Designing a minibinder for the PCI domain of 26S proteasome non-ATPase regulatory subunit 13

A methionine, with its flexible and oily side chain, lay at the heart of our site, with hydrophobic neighbours around it and a largely acidic border. It belonged to the PCI domain of human 26S proteasome non-ATPase regulatory subunit 13, and facing it was a helical minibinder of 83 residues.

Target sequence: SYYKDALRFLGCVDIKDLPVSEQQERAFTLGLAGLLGEGVFNFGELLMHPVLESLRNTDRQWLIDTLYAFNSGNVERFQTLKTAWGQQPDLAANEAQLLRKIQLLCLMEMTFTRPANHRQLTFEEIAKSAKITVNEVELLVMKALSVGLVKGSIDEVDKRVHMTWVQP

Starting binder: GEEKLYEIFLEMYKRILDREENIKILKKVKKENKDPNLYEKVMKALEEVYKELIKEAKSEEERKRAERFYRVMKKIIKFVFLN

This is the structural model for those sequences.
Amino acid sequence: SYYKDALRFLGCVDIKDLPVSEQQERAFTLGLAGLLGEGVFNFGELLMHPVLESLRNTDRQWLIDTLYAFNSGNVERFQTLKTAWGQQPDLAANEAQLLRKIQLLCLMEMTFTRPANHRQLTFEEIAKSAKITVNEVELLVMKALSVGLVKGSIDEVDKRVHMTWVQP
Amino acid sequence: GEEKLYEIFLEMYKRILDREENIKILKKVKKENKDPNLYEKVMKALEEVYKELIKEAKSEEERKRAERFYRVMKKIIKFVFLN
């Protein structure tokens, strides 16, 4: 994908040899590509990349903040950042896509932070963290299962989800 | 065809496949079939399997399992075909 190819390219280049303005443009473009990229659910490599530091303490700091919200699956933080990312046309045009993506990341984070033998999540816990209703939880979990982000079972009678695996 | 869909649902029930496997199977059916009426045919096949499962149920546990299967499969079909 474009995101993976661009990230790999930056690993081959000494970013200190690039003008700051070029570092900023590449970091900005790459950050947007990561947020909008279908299938991009891991932000650790980008967040640790030195090129992203070129945006720190600039008028584009919000992109770094948004990437951290995605990486932690923090739906509430993402929503509070809307006054900033909502000004960016590509993100604004795809708000529904972004919201669905961070909700999936939220589910992944909830699963990952639990001990492997205690990965049972209630519908209520999922709904609260992902900022959805209890009635929407089954669809969210089915989406996560269908794209291969998690493995597990849904107990809709007792309103619990049992996860057996989550993508690192 | 419709007989193939009936057999697919019957196998899903007999093997007690989980949601991930059922989703995968139905996505494959959708991808490999260009019938504009596929959703309705899939729903009809599910209803026919459900009616047979209820007719053949010999205990309350079998009846409850068939009813749950029907409810869950409707959600999965709608997820796969309408989302």

All structures and outcomes here were computed, and none was measured.

That methionine was the target's M142, and the binder's R19, I23 and F79 converged on it. From the binder's helix 2, R19 also reached target I154 and formed salt bridges with E138 and E156. From helix 4, F79 also lay against target L139, K143 and S146, while binder K75 and R68 paired with target E138 and E156, respectively.

Round 1. We began with L17->K, which gave a slightly poorer predicted binder and was dropped. Neither leucine nor lysine in this binder loop held a steady contact with the target. Elsewhere, binder E20 settled against target L145, and binder R68 gained a salt bridge to target D155, so the contacts did not explain the small loss.

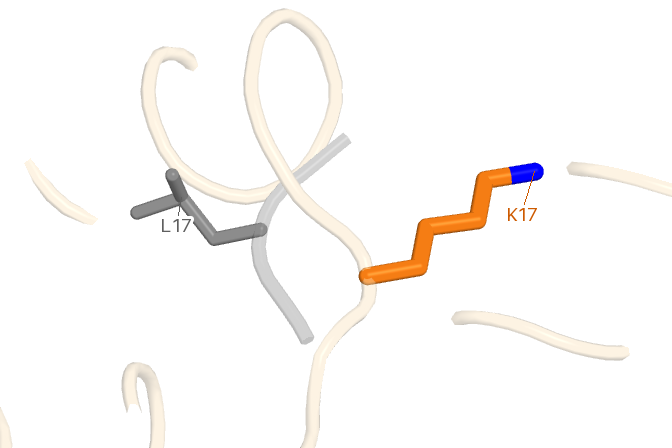
The binder's L17->K, old side chain in gray and new in orange; target residues, blue in close-ups, were too distant to draw here. Here and below, any dashes link polar atoms that lie close in one sampled model; the description keeps to bonds found in a majority of the models.

Round 2. With R19->Y/E21->N/V72->I, predicted binding was about the same, and the starting design remained the running best. Binder Y19 kept arginine's contacts with target M142 and I154 but gave up its salt bridges. On helix 4, the larger I72 leaned on target E156, which valine had only grazed, and binder R68 picked up target D155. Binder position 21 stayed clear of the target. Gains and losses may have cancelled.

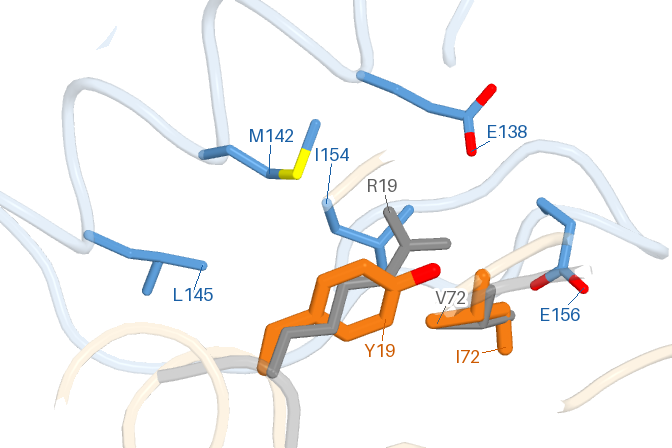
The binder's R19->Y/V72->I, with target E138, M142, L145, I154 and E156.

Round 3. R19->W/I23->L/N83->W also left predicted binding essentially unchanged and was not kept. Binder W19 covered target E138, M142, I154 and E156, trading the salt bridges for hydrogen bonds to E156 and the I154 backbone. Binder L23 reached target L145 as well as M142, W83 rested against target L139, and binder E20 drew closer to the target too. A fuller set of contacts, then, did not guarantee a better prediction.

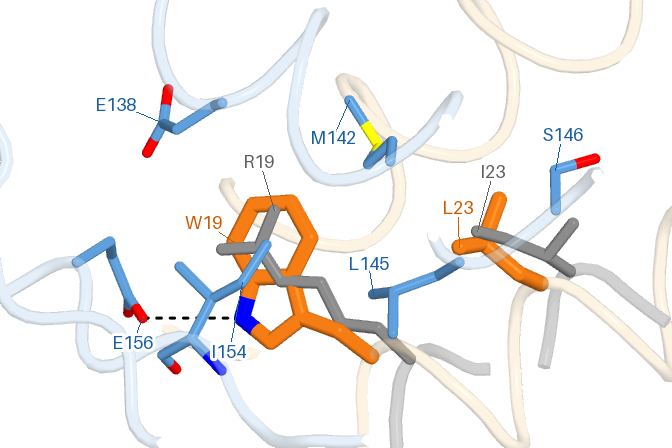
The binder's R19->W/I23->L, among target E138, M142, L145, S146, I154 and E156.

Round 4. Next came R19->H/E20->Q/F79->S, a far poorer predicted binder, which was discarded. It could no longer be placed reliably on the target, so we had no new contacts to interpret. A small, polar serine would hardly cover the patch around target M142 as binder F79 had, and histidine lacks arginine's reach. Either could have mattered, as could the loss of charge at binder position 20.

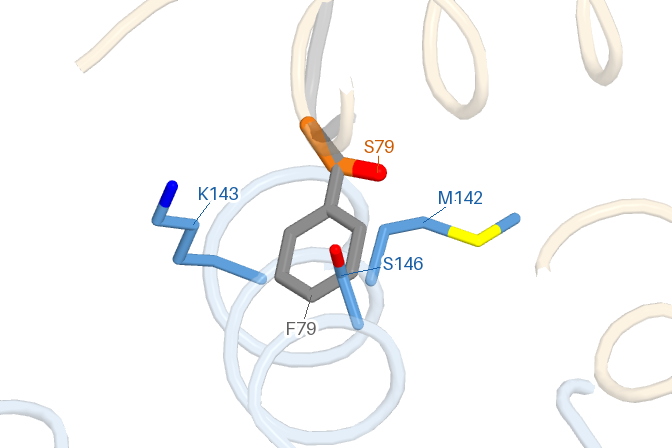
The binder's F79->S, with target M142, K143 and S146.

Round 5. E20->V/V72->R/N83->Y made predicted binding much weaker, and the running best stood. The original residues had only brushed the target: binder E20 at L145 and K151, V72 at E156, and N83 at L139. Afterwards the binder's position was uncertain. A long arginine at 72 may have crowded the interface despite the acid nearby, although its effect could not be separated from the others.

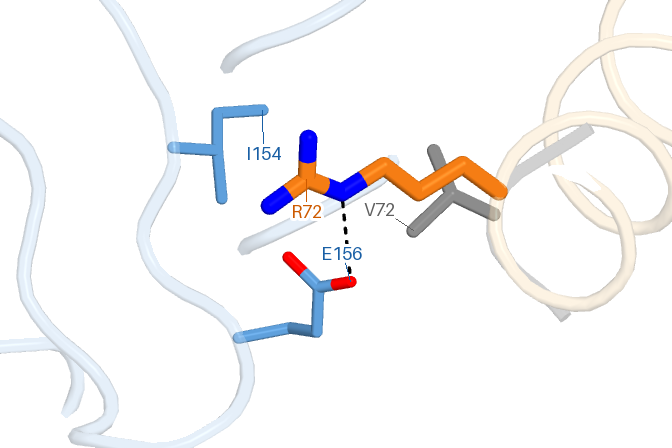
The binder's V72->R, beside target I154 and E156.

Round 6. L17->K/I54->K/Y70->R produced a better predicted binder and became the running best. Binder K17 now skimmed target S153, while position 54 on helix 3 and position 70 on helix 4 had no lasting target contact before or after. Each mutation added positive charge, which might suit a site bordered by acids, but the direct contacts offered little explanation.

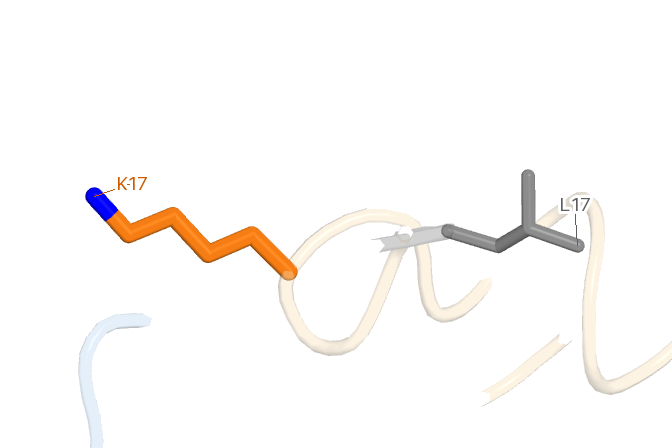
The binder's L17->K, with no target residue near enough to draw.

Round 7. The reversal K17->L made little difference to predicted binding, so lysine stayed. Leucine made glancing contact with target S153 and I154, much as lysine had with S153. Taken with round 1, this suggested that the gain in round 6 came from I54->K, Y70->R or both, perhaps through the binder's overall charge or its own fold.

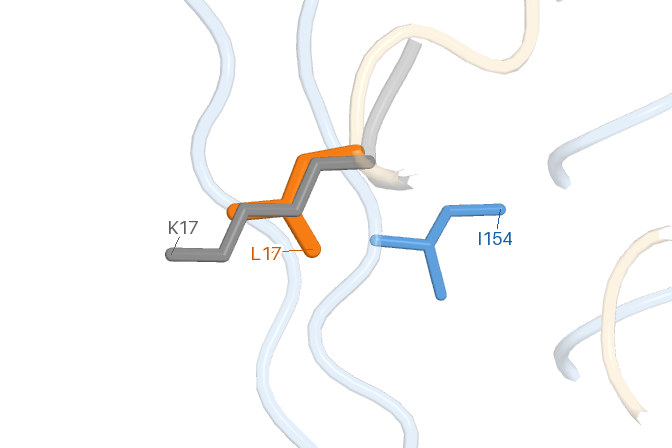
The binder's K17->L, near target I154.

Round 8. After E20->Q/F79->Y, predicted binding was far weaker, and neither mutation was kept. In the running best, binder E20 had formed a salt bridge with target K151, and F79 had nestled among target L139, M142, K143 and S146. The variant had no dependable placement. These modest chemical changes removed a charge and added a hydroxyl to a closely surrounded ring, and either might have been costly.

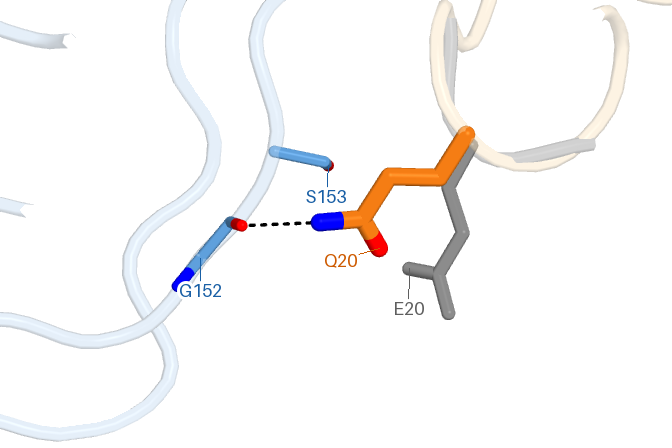
The binder's E20->Q, with target G152 and S153.

Round 9. V72->N/F79->L gave a much poorer predicted binder and was set aside. Binder V72 had been resting against target E156, and F79 against the helix bearing M142; now the arrangement of the complex was unresolved. Leucine is hydrophobic but lacks phenylalanine's broad, flat face, so shape may have mattered at 79. The polar asparagine at 72 was an equally possible cause.

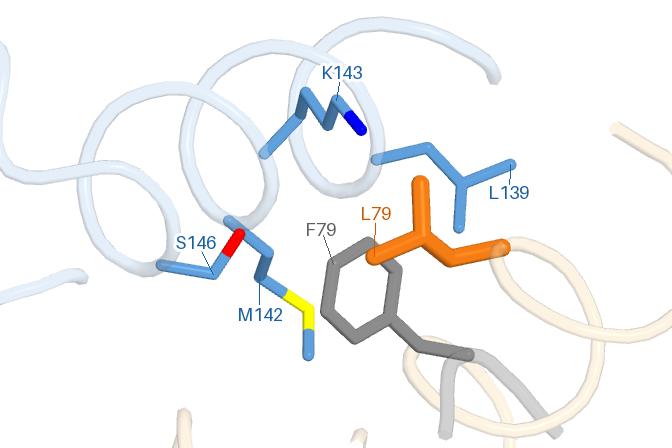
The binder's F79->L, with target L139, M142, K143 and S146.

Round 10. With E2->G/K4->S/I25->V, predicted binding was far weaker, and the running best was unchanged. None of these binder residues, on helices 1 and 2, had held a steady target contact, yet the variant could not be positioned with confidence. Glycine and serine favor helices less than the residues they replaced, and valine is smaller than isoleucine, so the binder's own fold may have suffered.

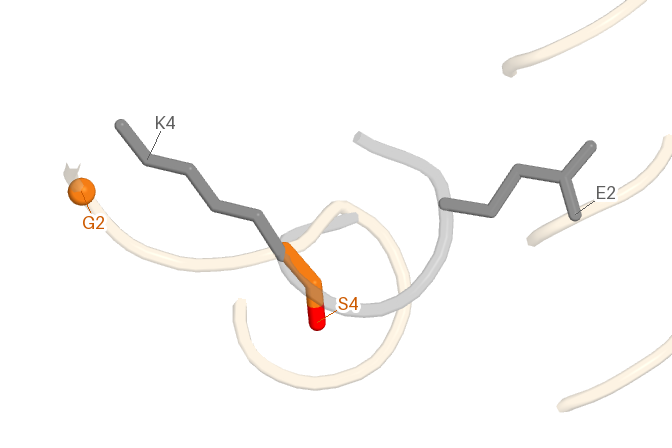
The binder's E2->G/K4->S, with no target residue within drawing distance.

Round 11. K17->H/E20->F was a far poorer predicted binder and went no further. Binder K17 had only grazed target S153, whereas E20 had paired with target K151. Phenylalanine brought bulk and no charge for that pairing, which made it a plausible culprit. But the new placement was too doubtful to read, and the histidine could also have contributed.

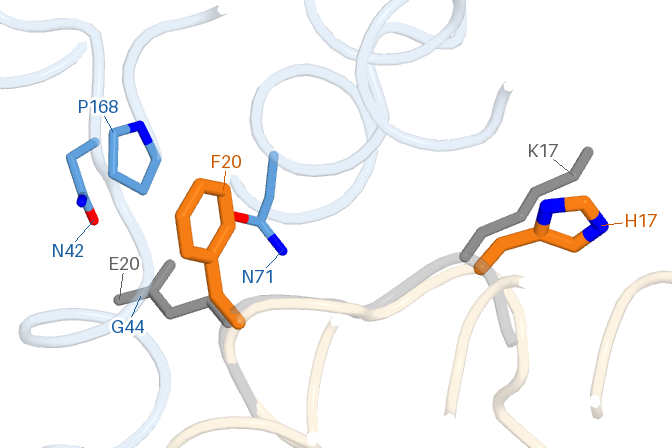
The binder's K17->H/E20->F, with target N42, G44, N71 and P168.

Round 12. For E20->L/V72->K, predicted binding was again much weaker, and both mutations were dropped. No trustworthy complex emerged. Leucine could not reproduce the salt bridge to target K151, and lysine put a long, charged chain where compact valine had met target E156. As in round 5, a hydrophobic residue at binder position 20 together with a basic one at 72 appeared to suit the site badly.

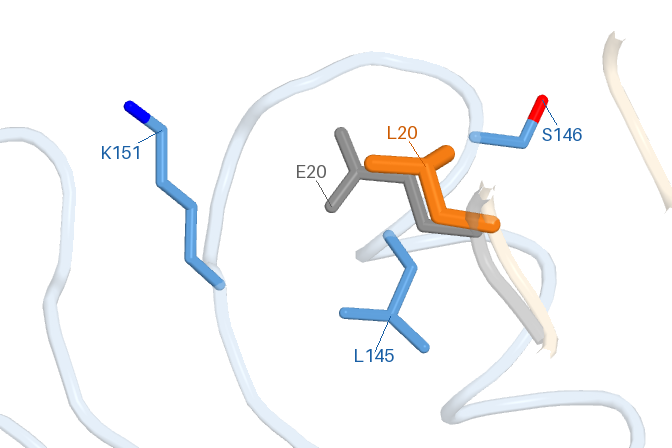
The binder's E20->L, with target L145, S146 and K151.

Round 13. R19->E/I23->W/R68->V yielded a much poorer predicted binder, leaving the running best in place. Binder R19 had paired with target E138 and E156, and binder R68 with E156. The mutations removed those attractions and introduced an acid facing other acids, while tryptophan added bulk where I23 had met target M142. Repulsion or crowding could explain why this binder found no convincing position.

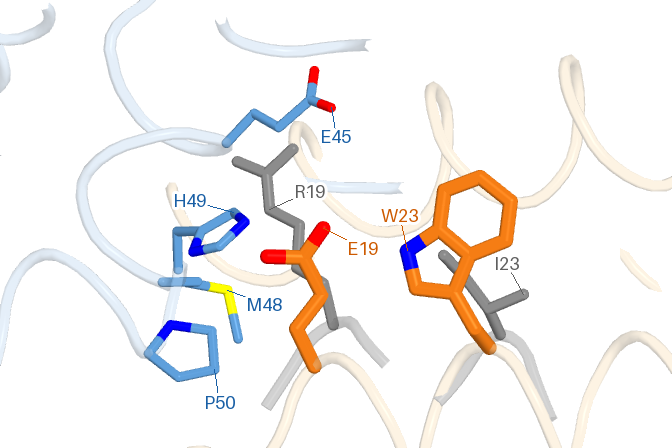
The binder's R19->E/I23->W, with target E45, M48, H49 and P50.

Round 14. R19->Y on its own made predicted binding far stronger and gave us a new running best. Tyrosine retained the contacts with target M142 and I154 and replaced arginine's salt bridges with a hydrogen bond to E138. In the neighbouring loop, binder K17 now lay along target I154 and D155 and formed a backbone-to-backbone hydrogen bond with I154, although binder E20 lost its salt bridge to target K151. The ring probably suited the hydrophobic surface, its hydroxyl the acidic edge, and the change may have let the loop meet the target's strand. Context evidently mattered: in round 2, the same mutation had brought no net gain with different companions in the starting design.

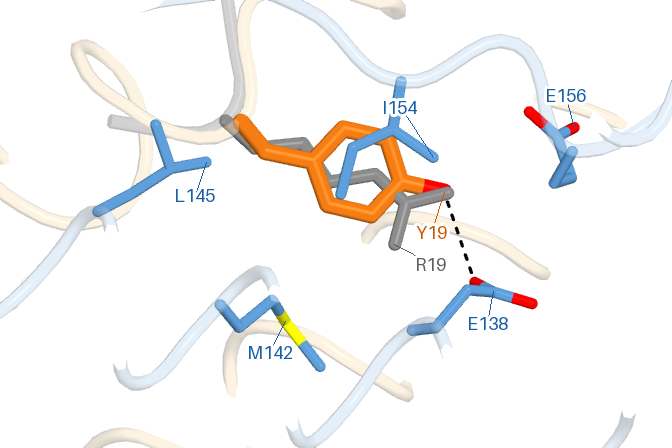
The binder's R19->Y, among target E138, M142, L145, I154 and E156.

Round 15. K27->H/R68->S was a slightly better predicted binder and was carried forward. On helix 2, binder position 27 lost its hydrogen bond to target S146. Binder S68 made a hydrogen bond to target E156, where arginine had formed salt bridges with D155 and E156 and touched V157. Meanwhile binder Y19 pressed against target E138, binder E20 regained target K151, and binder K24 came close to that same lysine, a potentially repulsive approach. These adjustments may together have outweighed the losses, but neither mutation could be credited alone.

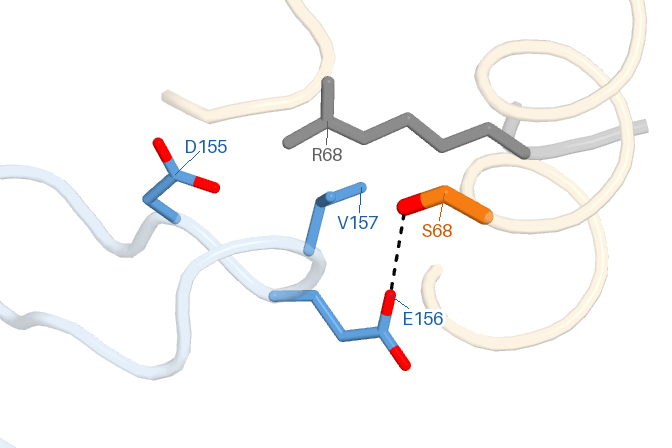
The binder's R68->S, beside target D155, E156 and V157.

Round 16. With K17->L/E20->M/R71->Y, predicted binding was far weaker, so the running best stood. Each replaced residue had been making a salt bridge: binder K17 with target D155, E20 with target K151, and R71 with target E156. All the replacements were uncharged, and losing those pairings together may be why the binder's location became uncertain.

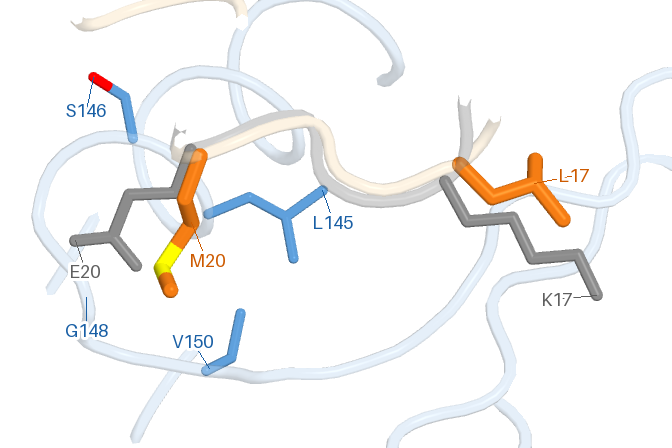
The binder's K17->L/E20->M, with target L145, S146, G148 and V150.

Round 17. S68->R/L82->N left predicted binding roughly level and was not adopted. Binder R68 recovered its salt bridges to target D155 and E156, while position 82 stayed out of contact. Elsewhere, binder E20 exchanged target K151 for a hydrogen bond to the G152 backbone, H27 bonded to target S146, and Y19 eased away from target E138. Serine therefore did not seem essential at 68, and the restored salt bridges brought no evident net benefit.

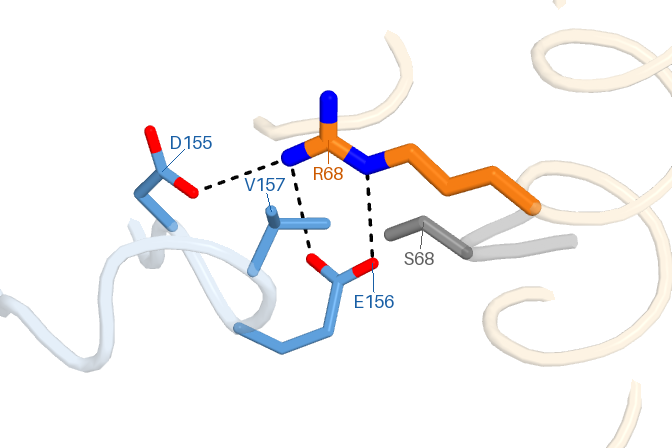
The binder's S68->R, beside target D155, E156 and V157.

Round 18. V49->A gave a comparable predicted binder, and valine was retained. This position on the binder's helix 3 made no steady target contact with either side chain. Binder K64 came to rest on target V157, and binder K24 moved away from target K151, without appreciable effect.

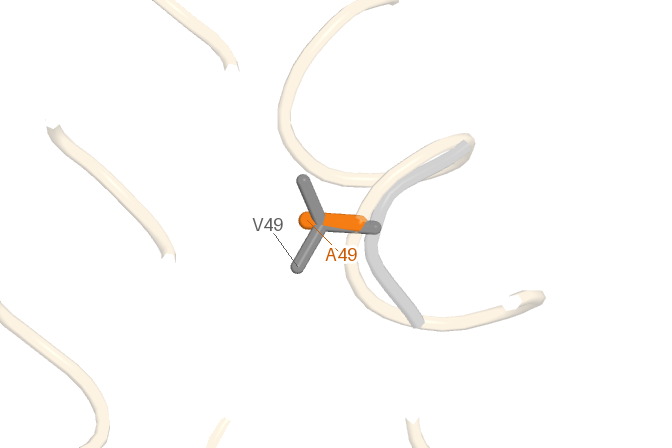
The binder's V49->A, with no target residue close enough to show.

Round 19. After K17->S, predicted binding was about the same, and the running best kept its lysine. Serine gave up the close packing against target I154 and D155 and the salt bridge to D155, but preserved the backbone hydrogen bond with I154. Binder K24 also drew away from target K151. This suggested that the loop's backbone mattered more here than its side chain.

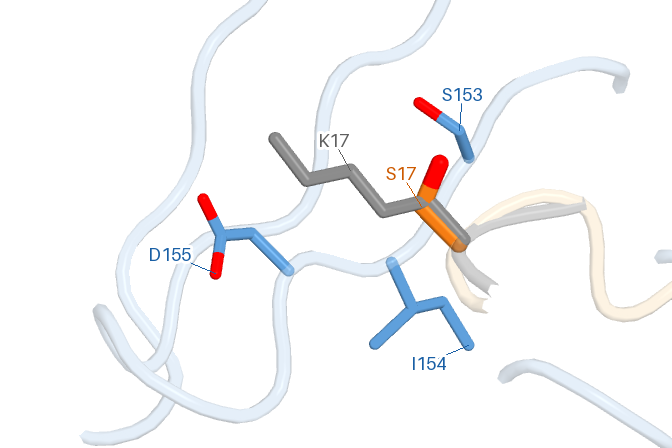
The binder's K17->S, with target S153, I154 and D155.

The best design overall came from round 15 and carried L17->K/R19->Y/K27->H/I54->K/R68->S/Y70->R. It was a far better predicted binder than the start, with a confidently modelled interface.

Final binder: GEEKLYEIFLEMYKRIKDYEENIKILHKVKKENKDPNLYEKVMKALEEVYKELKKEAKSEEERKRAESFRRVMKKIIKFVFLN

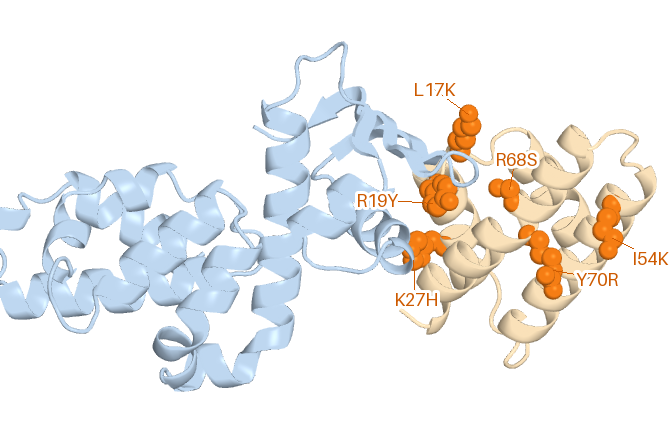
The whole final complex, with the target in pale blue, the binder in pale orange and the side chains that differ from the start as orange spheres.

So what did this target want? The predictions favored hydrophobic cover for target M142, supplied by binder Y19, I23 and F79. Tyrosine at 19 had the clearest support, offering a ring for target M142 and I154 and a hydroxyl for E138. Beside it, binder position 17 bonded to the backbone of target I154, and lysine or serine served about equally well.

Around that core, the favored design matched the target's charges: binder E20 faced target K151, K75 faced target E138, and R71 faced target E156, with compact, hydrophobic V72 alongside. Binder position 68 accepted serine or arginine, and the basic pair K54 and R70 appeared to help from outside the interface.

The predictions argued against replacing binder E20 or F79, putting polar or charged residues at 72, combining an acid at 19 with bulk at 23, or risking the binder's helices. Each of those cautions came from mutations made in combination, so no single substitution could take the blame.